Edits to a minibinder against a Nocardia nuclear transport factor 2 family protein

The target is a nuclear transport factor 2 family protein from Nocardia, or possibly one domain of it. Its site consists of strands and neighbouring loops, which face two helices of a 76-residue minibinder. Every structure and binding outcome described here is computed rather than measured.

Target sequence: MSDSIVGPTPRGQAKAARPRRFPLDFADFQAINALVLRYAAAVDAGDFDQVGELFADAELTMPSADQPIRSNSAVVTAVFRRAVRIYPDTGTPKTRHLVTNFACTPIGSDWAQATSAILVSQSTEDFPLQVIACASYEDSFVRVEGQWRFARRRISLDQVGDTSHHLNP

Starting binder: SKEERKMKELEKLAKLALRKAKDFKAQLEDLVDEVKDGDYGGNVEAAIKALKKILNDNIEPFEYALWQAEKILKED

The predicted pose of the binder on its target:
């Protein structure tokens, strides 16, 4: 006779005892985080060609867009250049994209997903330093030939302040 | 040639998809072992949630491969 009634095993504790099958090592985490930070730096520098290159092999969904942009760096560059106001004195939008709450999860040996919360601040001559938006990124990354790249990004605007100095109508 | 370049790109894409299939299989094998080992303690809802997560997590990598294949076909 077998005793089939055994008290429940705490699921999380039993799971935590097993090695992760697809751990992200520090170099992988660093490479993925660097992609997210490169986007923020490129937008704040007004370097929309760099933004296009970051998503050259990715699916990018802009806030409120019905359709994503798939593997088209030129269209990505054009969309950002049309949407983002550039101030002639600096050649930049005068913004700072602050990437926060970055969480990254491996899905497999060559695939990872991440979420981020973003605060966008801006200061211009007639516009005191203030937060103009809170956004969320839902990101996926693929490793190809040893190099991590964006595979997907979905940008959502969670809270909108005064973007009139940042975004063209 | 253009065709030779596209075939090399396809080989790389197929290898990526194969790696994803192996990762997916391994994740399912882990779940089978977890169920057999009693890790869920009879909590069927938790075990089903784990299966759904594995299935859903692995949709995107294969969808990525599909539209990358379409891109290769359309390249100059």
């Amino acid at each position: 006779m077998s005793d089939s009634i055994v008290g429940p095993t705490p699921r999380g504790q039993a799971k935590a005892a097993r090695p992760r099958r697809f751990p992200l090592d520090f170099a992988d985490f660093q490479a993925i985080n660097a992609l997210v930070l490169r986007y923020a730096a490129a937008v704040d520098a007004g370097d929309f060609d760099q933004v296009g290159e970051l998503f050259a092999d990715a699916e990018l969904t802009m806030p409120s867009a019905d359709q994503p942009i798939r593997s088209n760096s030129a269209v990505v560059t054009a969309v950002f250049r049309r949407a983002v106001r550039i101030y002639p004195d600096t050649g930049t939008p005068k913004t700072r994209h602050l990437v926060t709450n970055f969480a990254c999860t491996p899905i497999g040996s060559d695939w990872a997903q991440a979420t981020s919360a973003i605060l966008v601040s801006q200061s211009t001559e007639d516009f005191p330093l203030q937060v103009i938006a809170c956004a969320s990124y839902e990101d996926s990354f693929v490793r190809v030939e040893g190099q991590w790249r964006f595979a997907r990004r979905r940008i959502s605007l969670d809270q909108v302040g005064d973007t009139s100095h940042h975004l063209n109508p | 040639s253009k065709e030779e370049r596209k075939m090399k790109e396809l080989e790389k894409l197929a290898k990526l998809a194969l790696r994803k299939a192996k990762d997916f299989k391994a994740q399912l094998e882990d779940l089978v072992d977890e169920v057999k080992d009693g890790d869920y303690g009879g909590n069927v809802e938790a075990a089903i949630k784990a299966l759904k997560k594995i299935l859903n997590d692995n949709i995107e990598p294969f969808e990525y491969a599909l539209w990358q294949a379409e891109k290769i076909l359309k390249e100059d």

Initially, binder Lys20, Glu60, Pro61 and Tyr64 surround target Trp111, with several salt bridges farther out. Each mutant is made from and compared with the template, the best design so far.

When introduced into the starting binder, E34L/Y64A is predicted to impair binding severely. Binder Glu34 originally rests on target Arg18, while binder Tyr64 lies against target Trp111, Val142 and Ala151 and hydrogen-bonds to the target Asp57 backbone. Losing the ring is a plausible cause, but the mutant cannot be placed reliably and the edits are not separated.

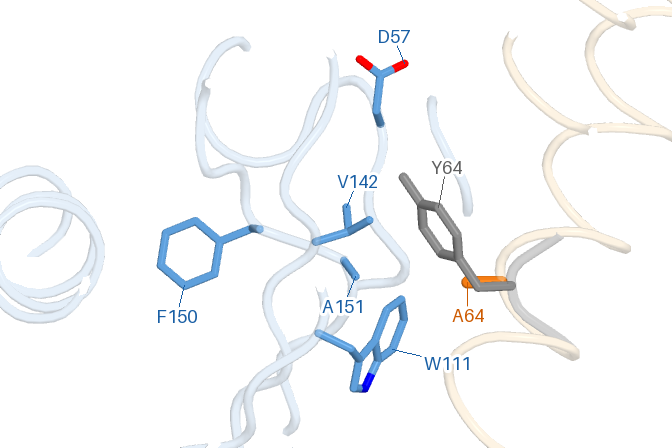
Y64A, overlaid on the template's pose, with the old side chain gray, the new one orange, and target residues including Trp111, Val142 and Ala151 blue. Dashes in these pictures mark polar contacts in a single prediction; the description keeps to bonds found in a majority of the models.

Once D57L/P61E is introduced, the binder is expected to bind far more weakly. In the template, binder Asp57 touches target Ile107 and binder Pro61 touches target Trp111. A charge beside the indole may be costly, although the mutant's position is too uncertain to tell.

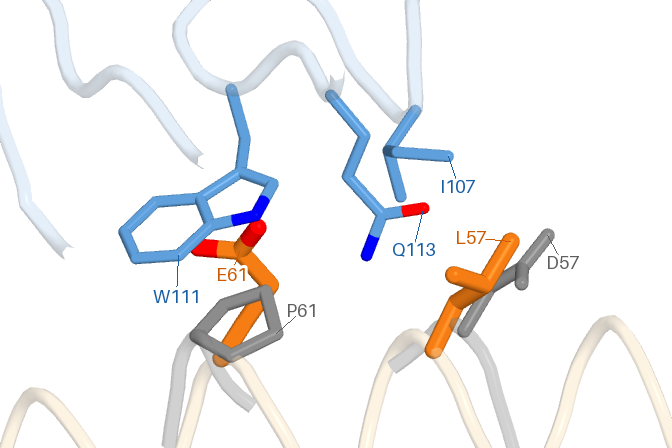
D57L/P61E, overlaid on the template's pose, with target Ile107, Trp111 and Gln113.

In the A26G/E60K mutant, the modelled hold on the target is much weaker. Beforehand, binder Ala26 meets target Arg21, and binder Glu60 pairs with target Arg152 and hydrogen-bonds to target Gln113 and Ser140. No dependable complex emerges, but lysine would presumably repel Arg152.

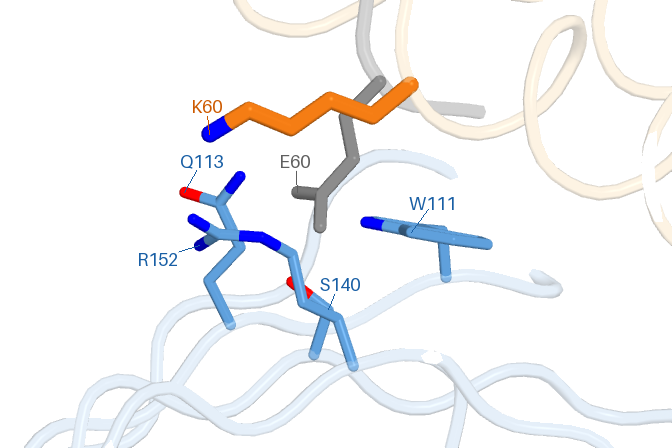
E60K with target Trp111, Gln113, Ser140 and Arg152.

Introduced into the same template, A26G/G41T has essentially no effect on predicted binding. Binder Gly26 replaces packing against target Arg21 with a backbone hydrogen bond, and binder position 41 makes no lasting contact either way. This tolerance points to E60K as the damaging edit in the previous mutant. The template stays unchanged.

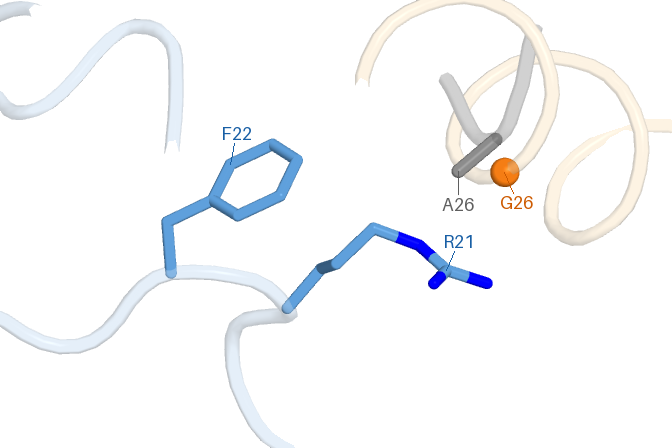
A26G with target Arg21 and Phe22.

With W67R/Q68M in place, the design becomes a tighter binder in the model. Binder Trp67 lies against target Ala58, Glu59 and Arg70; arginine adds a salt bridge to Glu59 and hydrogen bonds to target Ser71 and the Asp57 and Ala151 backbones. Binder Met68 trades glutamine's hydrogen bonds for packing against target Asp57. This oxygen-rich patch seems to suit arginine, though either edit may contribute. Both enter the template.

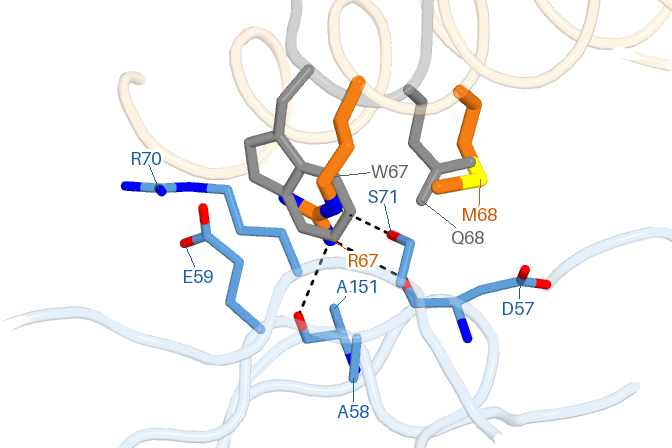
W67R/Q68M with target Asp57, Glu59, Arg70, Ser71 and Ala151.

In the K12R/L16V mutant, the predicted hold is weaker. Binder Arg12 preserves the salt bridge to target Glu145, but binder Val16 loses leucine's contacts with target Asp110 and Val142, probably because it is too short.

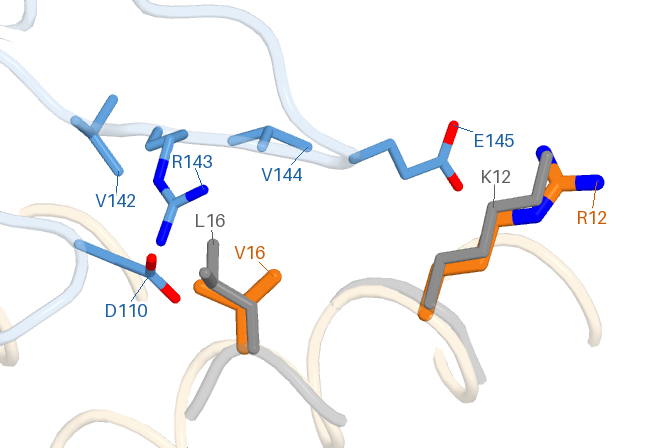
K12R/L16V with target Asp110, Val142 and Glu145.

When added to the template, Q27M/P61F improves computed binding. Binder Met27 keeps glutamine's contact with target Phe22 and also packs against target Ile107, hydrophobic neighbours that plausibly suit methionine. Binder Phe61, like proline, meets target Trp111. Both edits are carried forward.

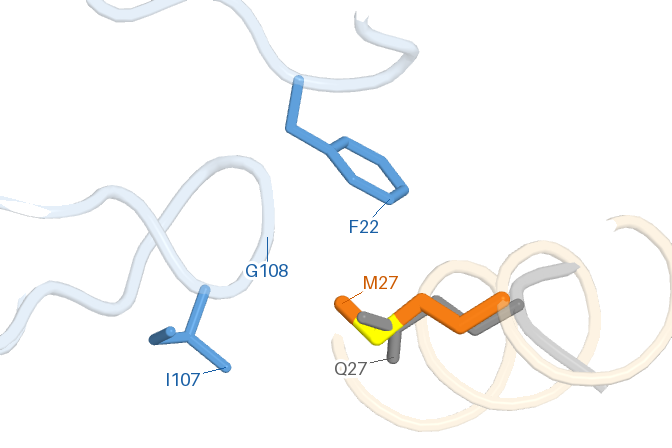
Q27M with target Phe22, Ile107 and Gly108.

Once F61P/A65L is introduced, predicted binding becomes tighter again. The restored binder Pro61 still touches target Trp111, which binder Leu65 now reaches where alanine did not. Fuller cover of the indole may explain the gain, and the phenyl ring appears dispensable. This mutant becomes the template.

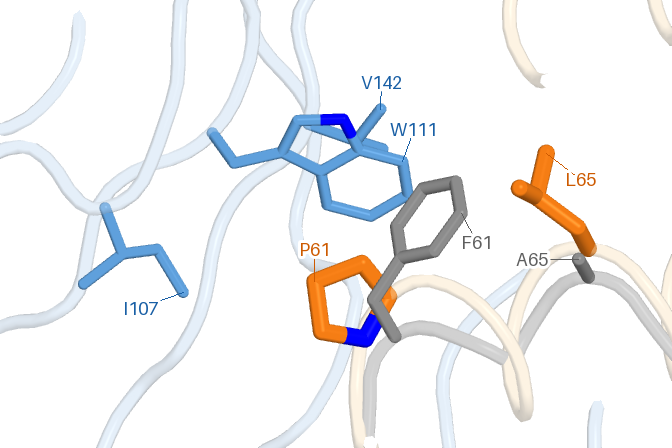
F61P/A65L with target Ile107, Trp111 and Val142.

In the R19Y/D57E mutant, the computed hold is weaker. Binder Arg19 forms a salt bridge with target Asp110, which tyrosine only grazes, while binder position 57 stays against target Ile107. The lost charge pair is the likelier cause.

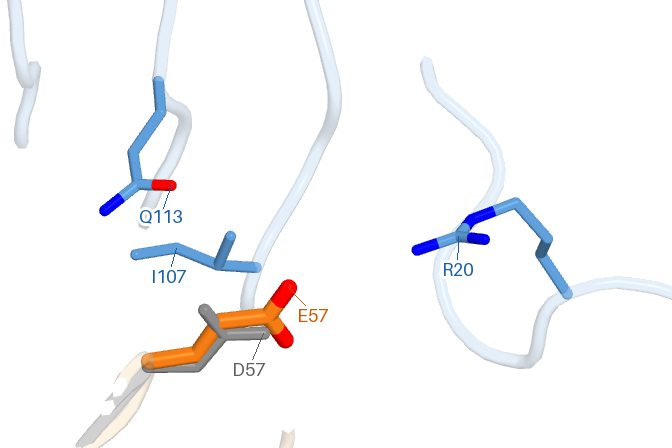
D57E with target Arg20, Ile107 and Gln113.

When introduced into the template, R19Y/D37E greatly impairs predicted binding. The bridge to target Asp110 disappears again, and binder Glu37 merely brushes target Lys15 and Arg18, whereas aspartate pairs with Arg18. Losing this bridge too may account for the larger drop.

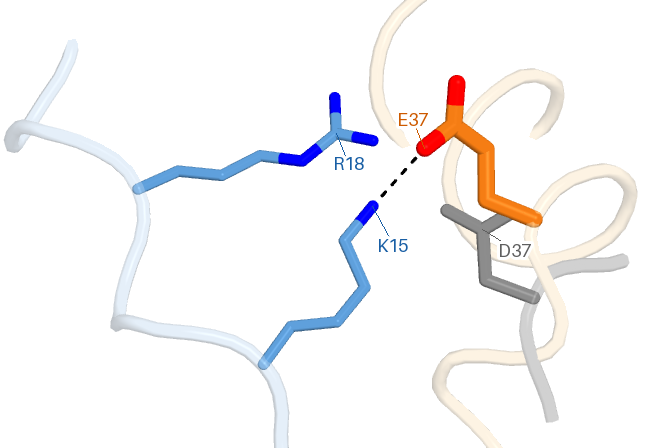
D37E with target Lys15 and Arg18.

Once it carries K12I/K20F, the design is predicted to bind more tightly. Binder Ile12 stays against target Glu145 without lysine's salt bridge. Binder Phe20 gives up a hydrogen bond to the target Ile107 backbone and lies against target Asp110 and Trp111. Aromatic packing may outweigh the polar losses, and both edits join the template.

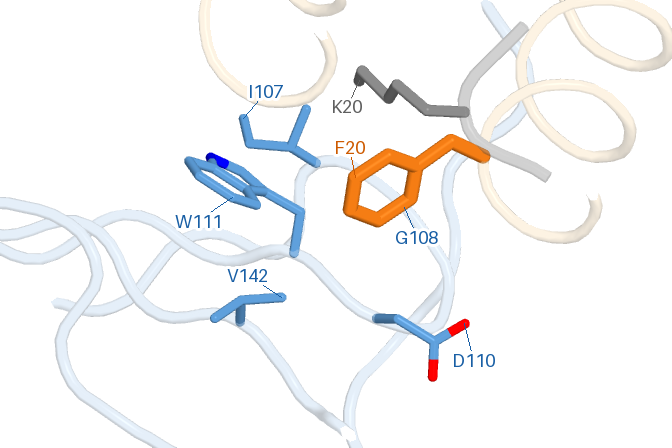
K20F with target Ile107, Asp110 and Trp111.

In the L16I/D23Y mutant, the modelled grip is weaker. Binder position 16 shifts from target Val142 to Val144. Binder Tyr23 lies along target Phe22, Ile107 and Gly108 but lacks aspartate's hydrogen bonds to target Ser109, and binder Met27 leaves Phe22. Either edit could be responsible.

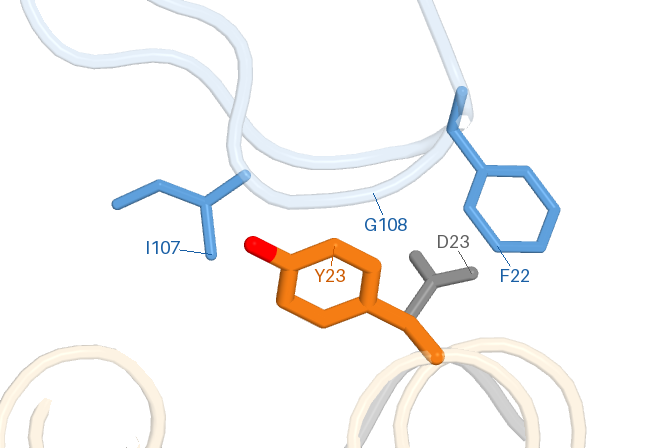
D23Y with target Phe22, Ile107 and Gly108, the template overlaid on the mutant's pose.

Added to the template, D23Q/D57W is expected to impair binding. Binder Gln23 retains the bonds to target Ser109 and adds one to target Asp110, while binder Trp57 still meets target Ile107. Binder Met27 again leaves target Phe22, but the contacts give no clear explanation.

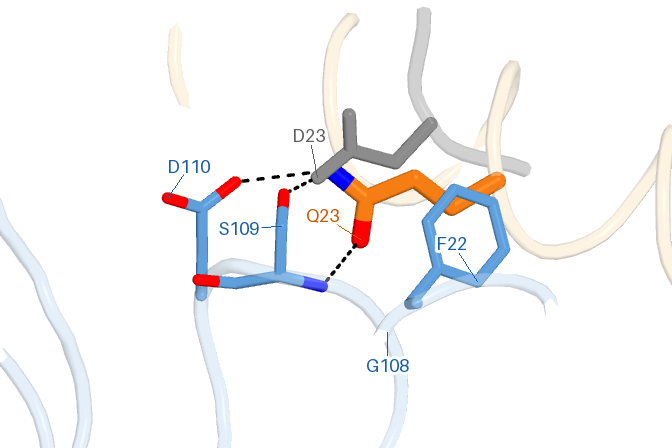
D23Q with target Phe22, Gly108, Ser109 and Asp110.

Once D23G/E60M is introduced, the design becomes a weaker binder in the model. Binder Gly23 loses the bonds to target Ser109. Binder Met60 fits against target Trp111 and Arg152 but forfeits glutamate's salt bridge and hydrogen bonds, suggesting that packing cannot replace these polar contacts.

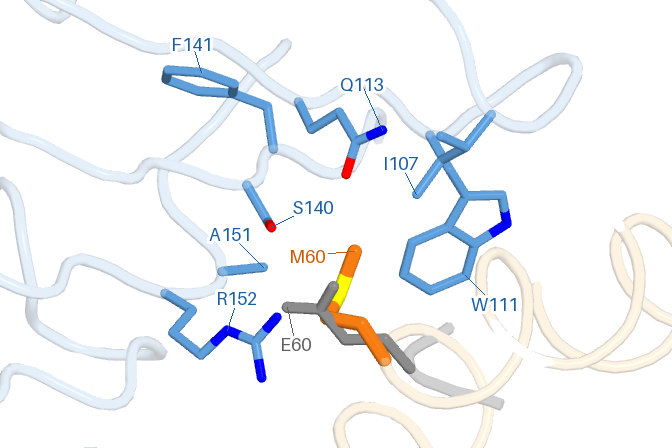
E60M with target Trp111, Gln113, Ser140 and Arg152.

In the R19K/Y64W mutant, the predicted hold is about the same. Binder Lys19 maintains the bridge to target Asp110, and binder Trp64 covers target Trp111, Val142 and Ala151 as tyrosine does, adding a hydrogen bond to the target Asp57 backbone. Conserving charge and aromatic character seems sufficient, but neither edit is adopted.

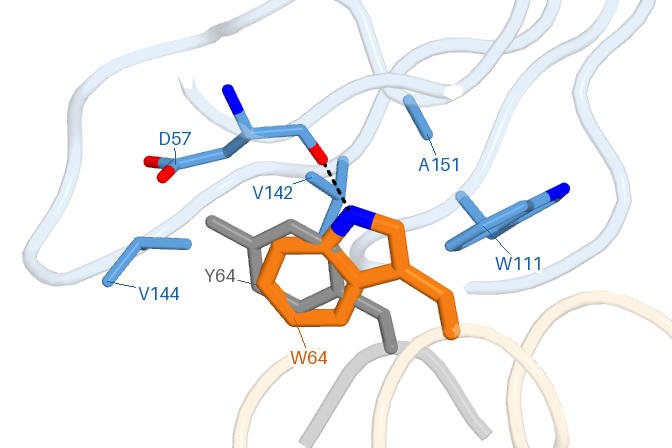
Y64W with target Asp57, Trp111, Val142 and Ala151.

When introduced into the template, D30W/M68I impairs computed binding. Binder Asp30 has no persistent partner, and tryptophan only skims target Pro19. Binder Ile68 touches target Asp57 just as methionine does, so the contacts leave the decline unexplained.

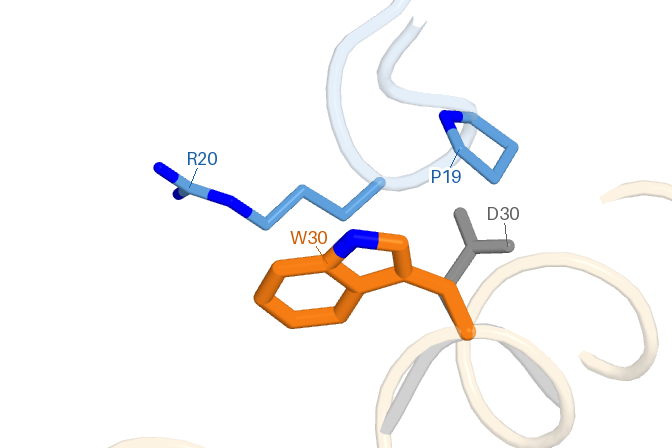
D30W with target Pro19 and Arg20, the template overlaid on the mutant's pose.

With I12L/E60D in place, predicted binding becomes weaker. Binder Leu12 keeps the contact with target Glu145. Binder Asp60 still engages target Ser140 and Arg152 but no longer reaches Gln113 or Trp111, and binder Phe20 loses its packing. Side-chain length at position 60 may therefore matter alongside charge.

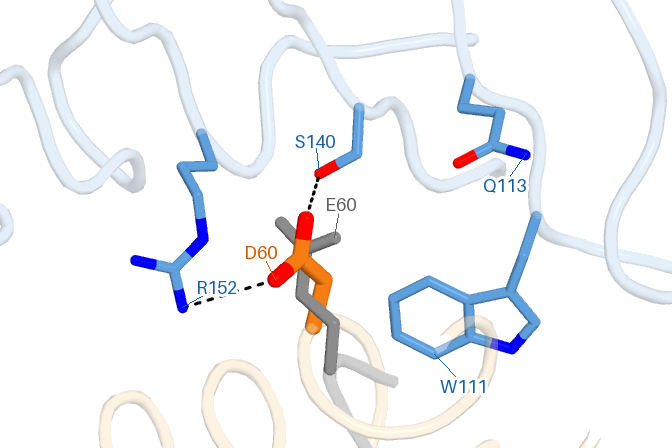
E60D with target Trp111, Gln113, Ser140 and Arg152.

The best design overall carries K12I/K20F/Q27M/A65L/W67R/Q68M. Its interface is modelled with confidence, and it is predicted to bind far better than the starting binder.

Final binder: SKEERKMKELEILAKLALRFAKDFKAMLEDLVDEVKDGDYGGNVEAAIKALKKILNDNIEPFEYLLRMAEKILKED

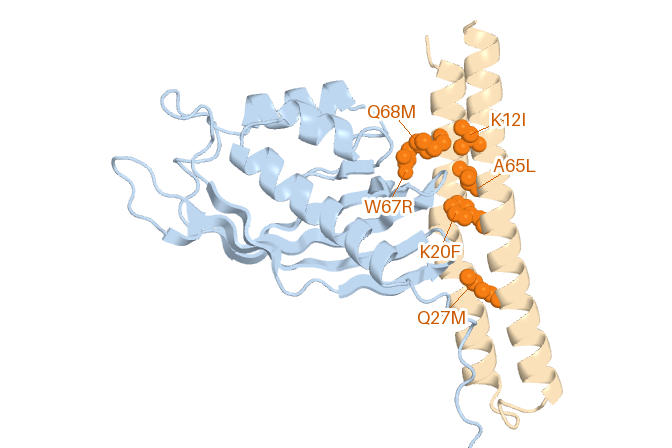
The final complex, with the target pale blue, the binder pale orange, and side chains that differ from the start as orange spheres.

The predictions favor a binder that surrounds target Trp111 and Val142 with nonpolar surface: Leu16, Phe20, Pro61 and tyrosine or tryptophan at 64. Binder Met27 adds hydrophobic contact with target Phe22. Binder Ile12, Leu65 and Met68 also belong to favorable pairs, although no edit is tested alone and Leu65 has no steady contact in the final model.

Around this core, the predictions favor matched polar groups on the binder: Glu60 for target Gln113, Ser140 and Arg152; Arg67 for target Glu59 and nearby backbone; Asp23 for target Ser109; Asp37 for target Arg18; and arginine or lysine at 19 for target Asp110. On the same paired evidence, they argue against removing the binder's ring at 64, placing a negative charge at 61, putting beta-branched residues at 16, losing the positive charge at 19, or replacing Asp23, Asp37 or Glu60.